User: The target is a bacterial cupin type-2 domain-containing protein: MKKCVDYFKEAEFLEEALNKVTHIKTEELGSDVYYFKSGQVLDFHRHKSDQIFFVLKGEGTFYLEDQDGNTEQYDVRPGFSMLAPKTVWHKLVNTGSDELIAVQVTYLPTDLEQKK

The starting nanobody, numbered sequentially along its chain, is: EVQLVESGGGLVQPGGSLRLSCAASGVTGTIILVGWFRQAPGKGREFVATHFSDDYIDRTNYADSVKGRFTISRDNAGNSVYLQMNSLRAEDTAVYYCLFVVHNSSSITGTYRYWGQGTQVTVSS

Co-folded model of the target and the binder:
């Protein structure tokens, strides 16, 4: 388990899928970094725990959808932090022309559910 | 298998126009992004234009060097993308590549990026 990580030096982008990497995880805290090429998607899913995302590089669009189908969209760039509240569907997309790096932090367990 | 067929390149005088086309076949999944990139001799592949579309948003991006001169579009079925290039300049000379990004709805992380073989655009007197 790493206690310090440089997300830029360790960045790896993949053609087939966005690259999700777990560098830091404890029994109670999880953190993943996502490396998106243009057009790559972390599609709608939700967790039983709250998650906070941070944009480190690039531009993207962050989506929320509640259980009634109400949606929100936010254009995000470096310096943005985004809340994915527990049980709310969320999605992050590289809608820009360059590489997107976002990191998320959450408390465990997450109990991931994909939106059908 | 996914196949991309590019066409419409050629030789044109400065100030002229060309229309590039790229047709995709064999796509399974949702085409969420289409785009054009170009590569001049001795340079890396650079962004020209992209169009992102899903059920929620529709977003077009252009490189600063082509804004106002180039227009990206796609047909109603979404399997073809076009680049209308007007007021062409010598510095637009490059091989132009189309890009299709396809999302597989069976996975929250499954996206595939497909490139065409490229079409040459030469702007010369």
């Amino acid at each position: 388990m790493k206690k310090c990580v440089d997300y830029f030096k360790e960045a790896e982008f993949l053609e087939e899928a966005l690259n999700k990497v777990t560098h830091i995880k404890t029994e109670e805290l999880g953190s993943d970094v996502y490396y998106f090429k243009s057009g790559q998607v972390l599609d709608f899913h939700r967790h039983k725990s709250d998650q906070i995302f941070f944009v480190l590089k690039g531009e993207g669009t962050f989506y929320l959808e509640d259980q009634d189908g109400n949606t929100e969209q936010y254009d995000v760039r470096p310096g943005f932090s985004m809340l994915a509240p527990k049980t709310v569907w969320h999605k992050l997309v590289n809608t820009g022309s360059d590489e997107l790096i976002a990191v998320q932090v959450t408390y465990l367990p997450t109990d991931l559910e994909q939106k059908k | 298998e996914v196949q991309l067929v590019e066409s419409g390149g050629g030789l044109v005088q400065p100030g002229g126009s060309l229309r590039l086309s790229c047709a995709a076949s064999g796509v399974t999944g949702t085409i969420i992004l289409v785009g054009w990139f170009r590569q001049a001799p001795g340079k890396g592949r650079e962004f020209v234009a992209t169009h992102f579309s899903d059920d929620y948003i529709d977003r077009t991006n252009y490189a600063d060097s082509v804004k106002g001169r180039f227009t990206i579009s796609r047909d109603n079925a979404g399997n073809s993308v076009y680049l209308q290039m007007n007021s062409l300049r010598a510095e637009d000379t490059a091989v132009y590549y189309c890009l299709f990004v396809v999302h597989n709805s069976s996975s929250i992380t499954g996206t595939y990026r497909y490139w065409g073989q490229g079409t040459q655009v030469t702007v010369s007197s």

Expert: Each effect described rests on an assessment of a predicted interface, so structures and outcomes alike are computed, not measured.

User: The first variant has F52R and Y56F in the binder's CDR2. Phe52 rests on the target's Val93 and Thr95, while Tyr56 lies against Phe44 and Tyr63 and hydrogen-bonds to Glu65. Is it worth synthesizing if my goal is stronger predicted binding?

Expert: No, it is predicted to bind far worse than the reference, our best design so far, and has no reliable pose. Arginine may suit the valine surface poorly, and phenylalanine lacks the hydroxyl for Glu65.

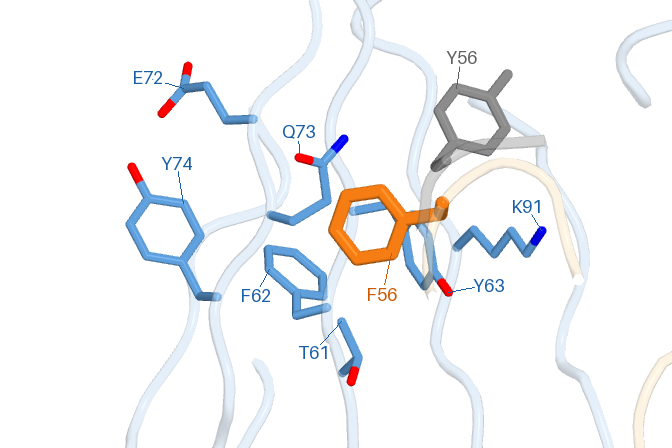
Y56F laid onto the earlier pose near Tyr63 and Gln73, with the old side chain gray, the new one orange and target residues blue. Each close-up shows one of several predicted models, with close polar atoms joined by dashes; some don't hold up in repeat predictions, and the text doesn't count them.

User: In CDR2, Ile57 sits against the target's Thr61 and Tyr63, and Arg59 forms a salt bridge with Asp75. What's the binding outcome of I57Q with R59L?

Expert: A large predicted reduction, with no convincing placement. Leucine cannot pair with Asp75, and glutamine makes a nonpolar contact polar. Either could be responsible.

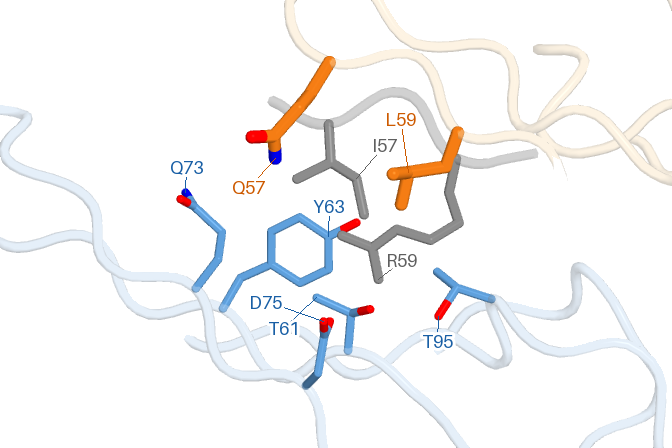
I57Q and R59L laid onto the earlier pose near Thr61, Tyr63 and Asp75.

User: How do D54Y and S106P look? Asp54 in CDR2 hydrogen-bonds to the target's Tyr63 and pairs with Lys91, while Ser106 in CDR3 grazes Gln114.

Expert: Poor; predicted binding deteriorates. Tyr54 only brushes the target, and the binder's Asp55 takes over the Lys91 salt bridge. Pro106 makes a backbone hydrogen bond to Gln114, but the binder's Tyr56 loses its packing on Phe44 and Tyr63. Replacing a small charged anchor with a ring may unsettle CDR2.

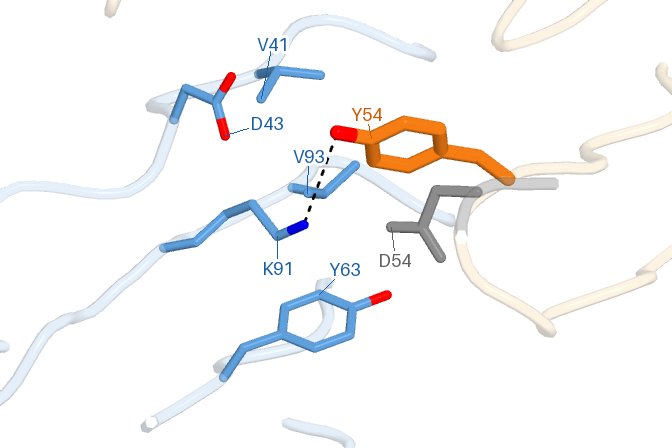
D54Y with the target's Val41, Asp43, Tyr63, Lys91 and Val93.

User: Ile32 in CDR1 skims the target's Gly39 and Val41. Ile108 in CDR3 nestles against Leu42, Asp43, His45 and Gln114, with a backbone bond to Asp43. Is a variant with I32N and I108H worth making?

Expert: No, it is predicted to bind worse. Asn32 only grazes Val41. His108 keeps the backbone bond but loses the packing on Leu42 and His45, suggesting that a flat, polar ring fills this site less well.

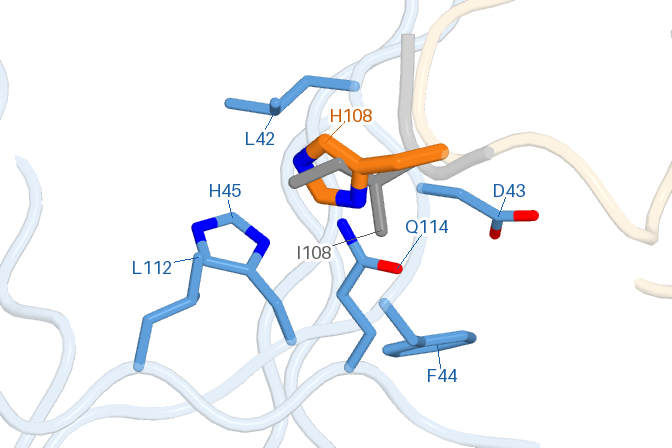
I108H with the target's Leu42, Asp43, His45 and Gln114.

User: What comes of R59G with I108L, changing the binder's partner for Asp75 and its contact with Leu42 and His45?

Expert: A large drop in predicted binding, and no trustworthy pose. Leucine is a conservative swap, whereas glycine removes the salt bridge and loosens the backbone, making R59G the likelier cause.

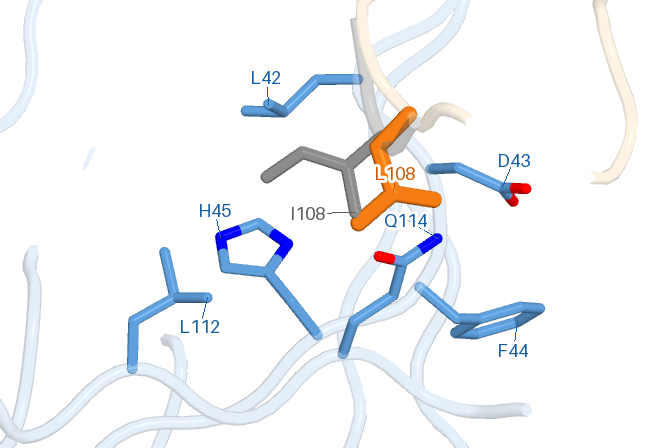
I108L laid onto the earlier pose near Leu42, Asp43 and His45.

User: How do I108P and R113H look? Ile108 lies against the target's Leu42 and His45. Arg113, also in CDR3, touches Glu15, Lys37 and Gln40, forming a salt bridge with Glu15 and a hydrogen bond to the Ser38 backbone.

Expert: Very poor; predicted binding falls steeply, and the placement is uncertain. Proline constrains the loop and histidine has less reach than arginine, so both sites may lose contact.

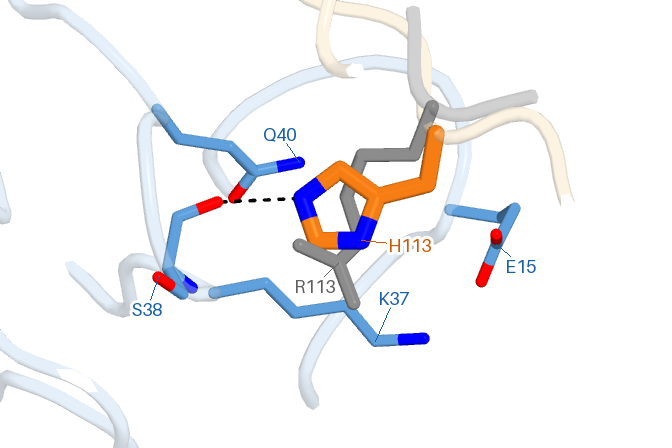
R113H with the target's Glu15, Lys37, Ser38 and Gln40.

User: Are I32Y and I57A worth synthesizing together? The binder's Ile32 lightly touches Gly39 and Val41, and its Ile57 covers Thr61 and Tyr63.

Expert: No, the variant is expected to bind far worse and has no dependable pose. Alanine likely leaves a gap at 57, while tyrosine may crowd position 32.

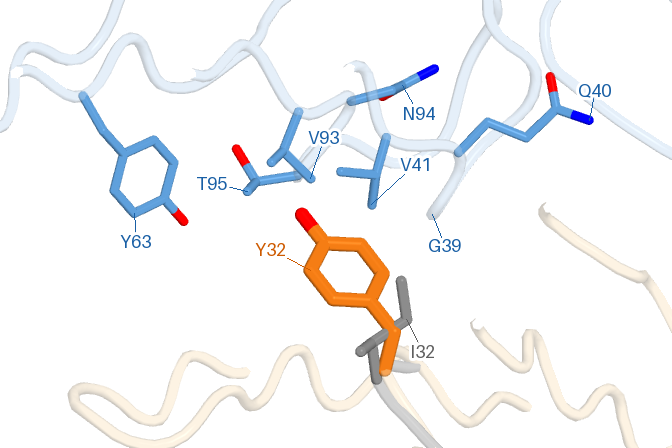
I32Y laid onto the earlier pose near Gly39, Gln40 and Val41.

User: What's the outcome of F52Y with Y56R? The binder's Phe52 rests on Val93 and Thr95, and its Tyr56 contacts Phe44, Tyr63 and Glu65.

Expert: A predicted improvement, so this becomes the reference. Tyr52 keeps its packing and adds a hydrogen bond to Tyr63. Arg56 lies along Tyr63, Thr71 and Gln73, forms a salt bridge with Glu65, and hydrogen-bonds to Gln73 and the backbones of Leu64 and Glu72. These polar gains plausibly outweigh CDR3's lost backbone bonds to Ala17 and Leu18, though neither swap is tested alone.

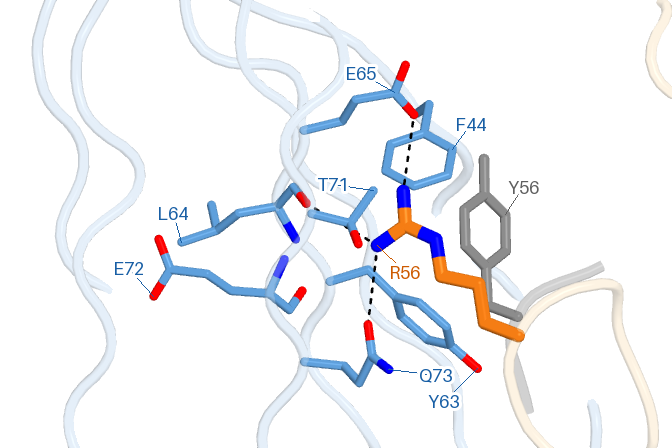
Y56R with the target's Tyr63, Leu64, Glu65, Thr71, Glu72 and Gln73.

User: How do R56M and S107Q look? The binder's Arg56 makes that network around Glu65, and Ser107 in CDR3 just reaches Gln114.

Expert: Very poor; predicted binding collapses, with no clear pose. Methionine is long but lacks arginine's charge and hydrogen-bond donors, which probably matters more than changing the peripheral serine.

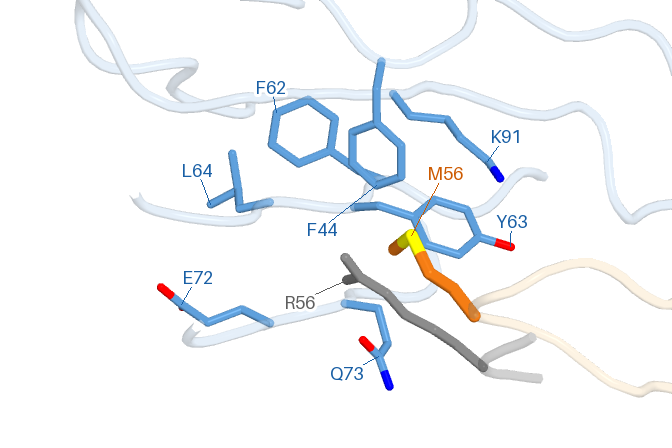
R56M laid onto the earlier pose near Tyr63, Leu64, Glu72 and Gln73.

User: The binder's Tyr52 bonds to Tyr63, and its Arg56 pairs with Glu65. Is a variant with Y52F and R56V worth making?

Expert: No, it is expected to bind far worse. Phe52 still rests on Val93 and Thr95 but loses the hydrogen bond, and Val56 touches only Tyr63. Packing alone seems insufficient here.

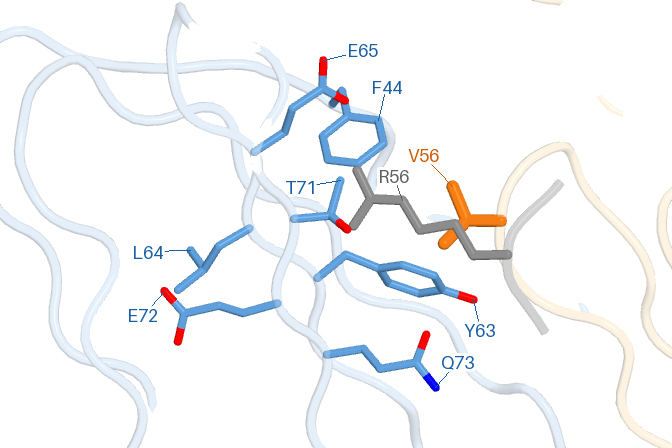
R56V with the target's Tyr63, Glu65, Thr71 and Gln73.

User: What results from Y52R with I57L? The binder's Tyr52 contacts Tyr63, Val93 and Thr95, and its Ile57 contacts Thr61 and Tyr63.

Expert: A large predicted reduction, without a credible pose. Both variants with Arg52 fare badly, hinting that this site prefers a ring, although leucine's different branching could also hurt.

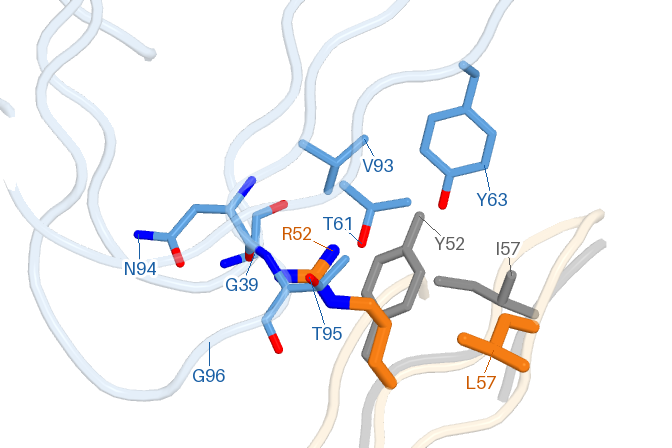
Y52R and I57L laid onto the earlier pose near Thr61, Tyr63, Val93 and Thr95.

User: How does I108P look with R113Q? The binder's Ile108 still sits against Leu42 and His45, and its Arg113 against Glu15 and Lys37.

Expert: Very poor; modelled binding deteriorates sharply and the pose is unresolved. Proline is again a suspect, but glutamine also offers less surface than arginine and no charge.

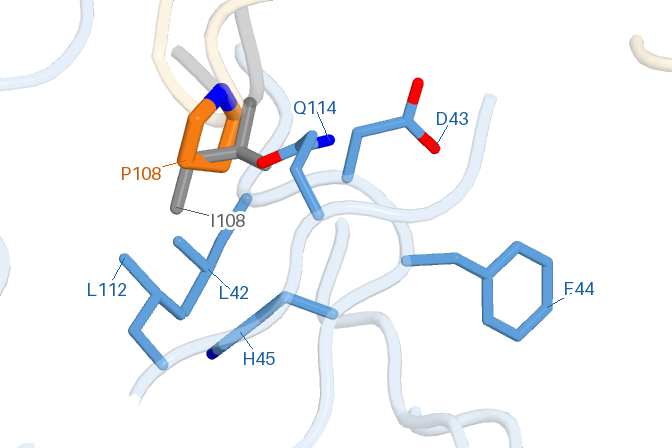
I108P with the target's Leu42, Asp43, His45 and Gln114.

User: In the reference, Arg59 pairs with the target's Asp75 and hydrogen-bonds to Thr95, while Arg113 pairs with Glu15. Is R59S with R113K worth synthesizing?

Expert: No, its computed binding is far weaker, and no placement is convincing. Lysine preserves the charge at 113, but serine cannot replace the Asp75 salt bridge. Every variant lacking Arg59 fares badly, though each carries another swap.

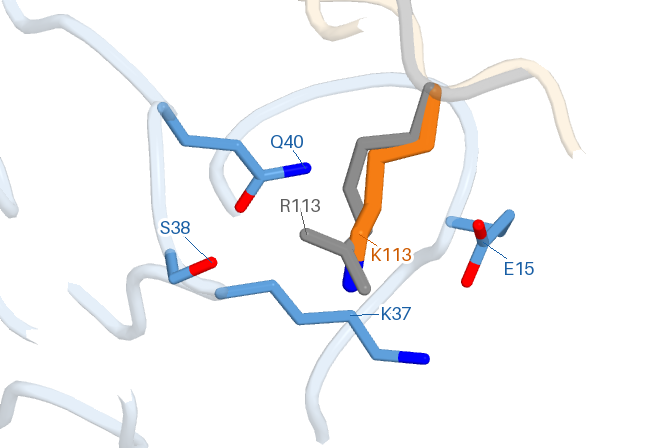
R113K laid onto the earlier pose near Glu15, Lys37, Ser38 and Gln40.

User: What's the outcome of T50S with I108L? Thr50 in CDR2 grazes the target's Ser97, and Ile108 contacts Leu42, Asp43, His45 and Gln114.

Expert: An improvement in predicted binding, and both swaps enter the reference. Ser50 brushes Gly96, Leu108 keeps isoleucine's contacts, and the binder's Ser105 loses a bond to Gln114. The contacts don't explain the gain. Leucine's acceptance does support blaming R59G for the earlier drop.

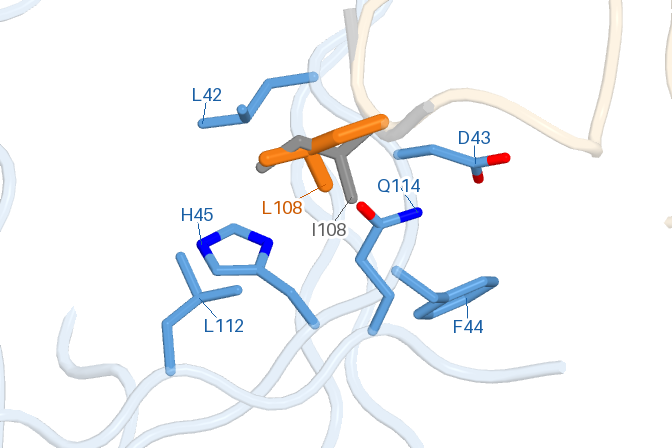
I108L with the target's Leu42, Asp43, His45 and Gln114.

User: How do I32T and R113W look? The binder's Ile32 skims Gly39 and Val41. Its Arg113 pairs with Glu15 and bonds to Ser38, but lies near the like-charged Lys37.

Expert: Promising: predicted binding improves, making this the reference. Thr32 hydrogen-bonds to the Gly39 backbone. Trp113 spreads over Glu15, Lys37 and Ser38, keeps the Ser38 bond and adds a backbone bond with Glu15. CDR3 also regains its backbone bonds to Ala17 and Leu18. The salt bridge thus appears dispensable, perhaps because a broad neutral ring packs well without repelling Lys37, though Thr32 may share the credit.

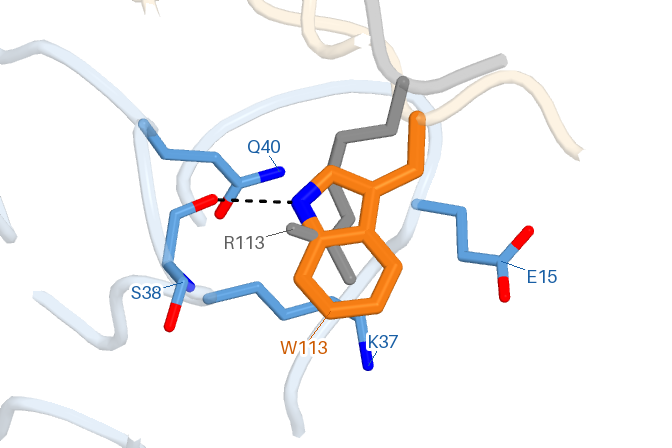
R113W with the target's Glu15, Lys37, Ser38 and Gln40.

User: In CDR3, His103 touches the target's Val41 and hydrogen-bonds to Asp43, while Thr109 rests on Leu18 and bonds to its backbone. Is H103E with T109L worth making?

Expert: No, it is predicted to bind far worse and lacks a reliable pose. Glutamate would put a negative charge beside Asp43, and leucine may fit poorly at 109.

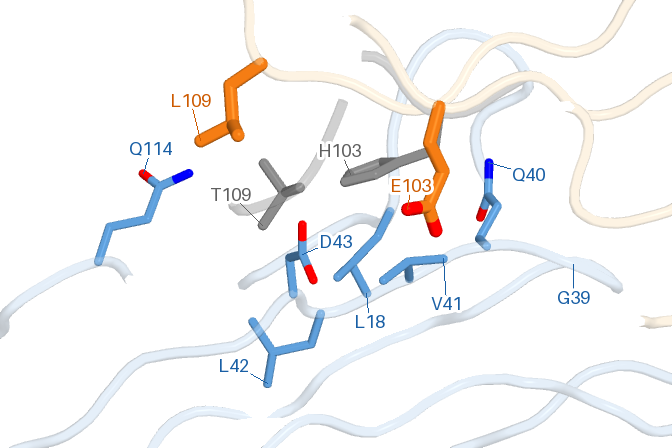
H103E and T109L laid onto the earlier pose near Leu18, Val41 and Asp43.

User: What comes of L108P with W113H? The binder's Leu108 contacts Leu42, Asp43, His45 and Gln114, and its Trp113 covers Glu15, Lys37 and Ser38.

Expert: A large predicted reduction. Both residues keep their hydrogen bonds, but Pro108 packs only against Gln114 and His113 only against Lys37. The binder's Tyr52 also loses its bond to Tyr63. Side-chain coverage seems to matter even when the backbone pairing survives.

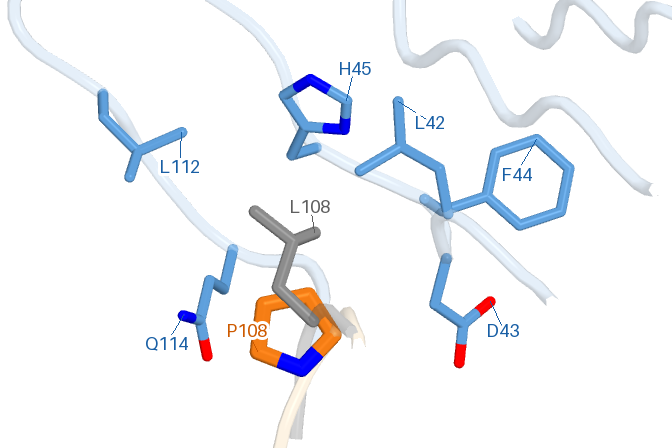
L108P with the target's Leu42, Asp43, His45 and Gln114.

User: How do L108D and T109G look? The binder's Leu108 lies against Leu42 and Asp43, and its Thr109 against Leu18.

Expert: Very poor; predicted binding plunges, with no settled pose. Aspartate brings a like charge toward Asp43, while glycine gives up packing and may leave the loop too flexible.

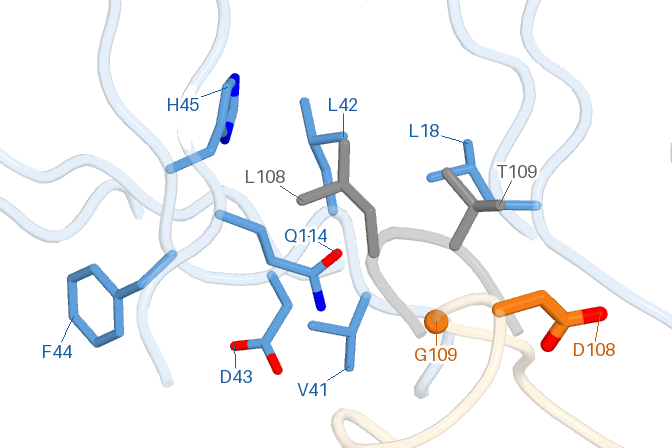
L108D and T109G laid onto the earlier pose near Leu18, Leu42, Asp43 and His45.

User: Which design is best overall, and what does this target want?

Expert: The best carries I32T, T50S, F52Y, Y56R, I108L and R113W. It has a confidently modelled interface and is predicted to bind far better than the start: EVQLVESGGGLVQPGGSLRLSCAASGVTGTITLVGWFRQAPGKGREFVASHYSDDRIDRTNYADSVKGRFTISRDNAGNSVYLQMNSLRAEDTAVYYCLFVVHNSSSLTGTYWYWGQGTQVTVSS

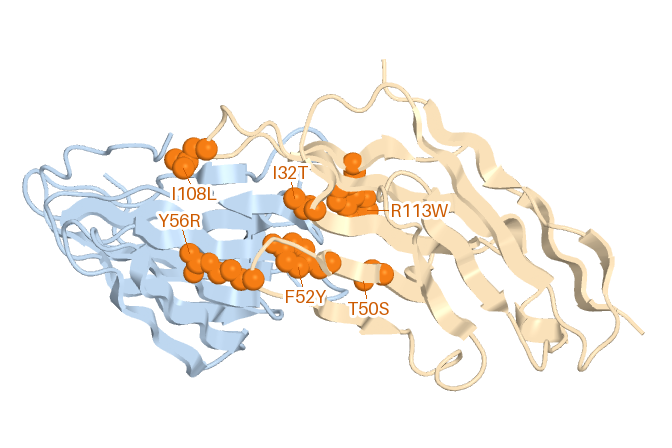
The final complex, with the target pale blue, the binder pale orange and side chains that differ from the start as orange spheres.

In CDR2, the predictions favor charges matched to the target: Asp54 for Lys91, Arg56 for Glu65 and Arg59 for Asp75. Between them, they favor Tyr52 resting on Val93 and Thr95 while bonding to Tyr63, and Ile57 covering Thr61 and Tyr63.

In CDR3, they favor His103 bonding to Asp43, a branched nonpolar residue at 108 against Leu42 and His45, Thr109 on Leu18, and a broad ring at 113 over Glu15 and Lys37. In CDR1, a small hydroxyl side chain at 32 can reach the Gly39 backbone.

Since the swaps come in pairs, individual preferences remain inferences. The predictions argue against arginine at 52, purely nonpolar residues at 56, removing Asp54 or Arg59, proline at 108, histidine at 108 or 113, and acidic side chains facing the target's Asp43.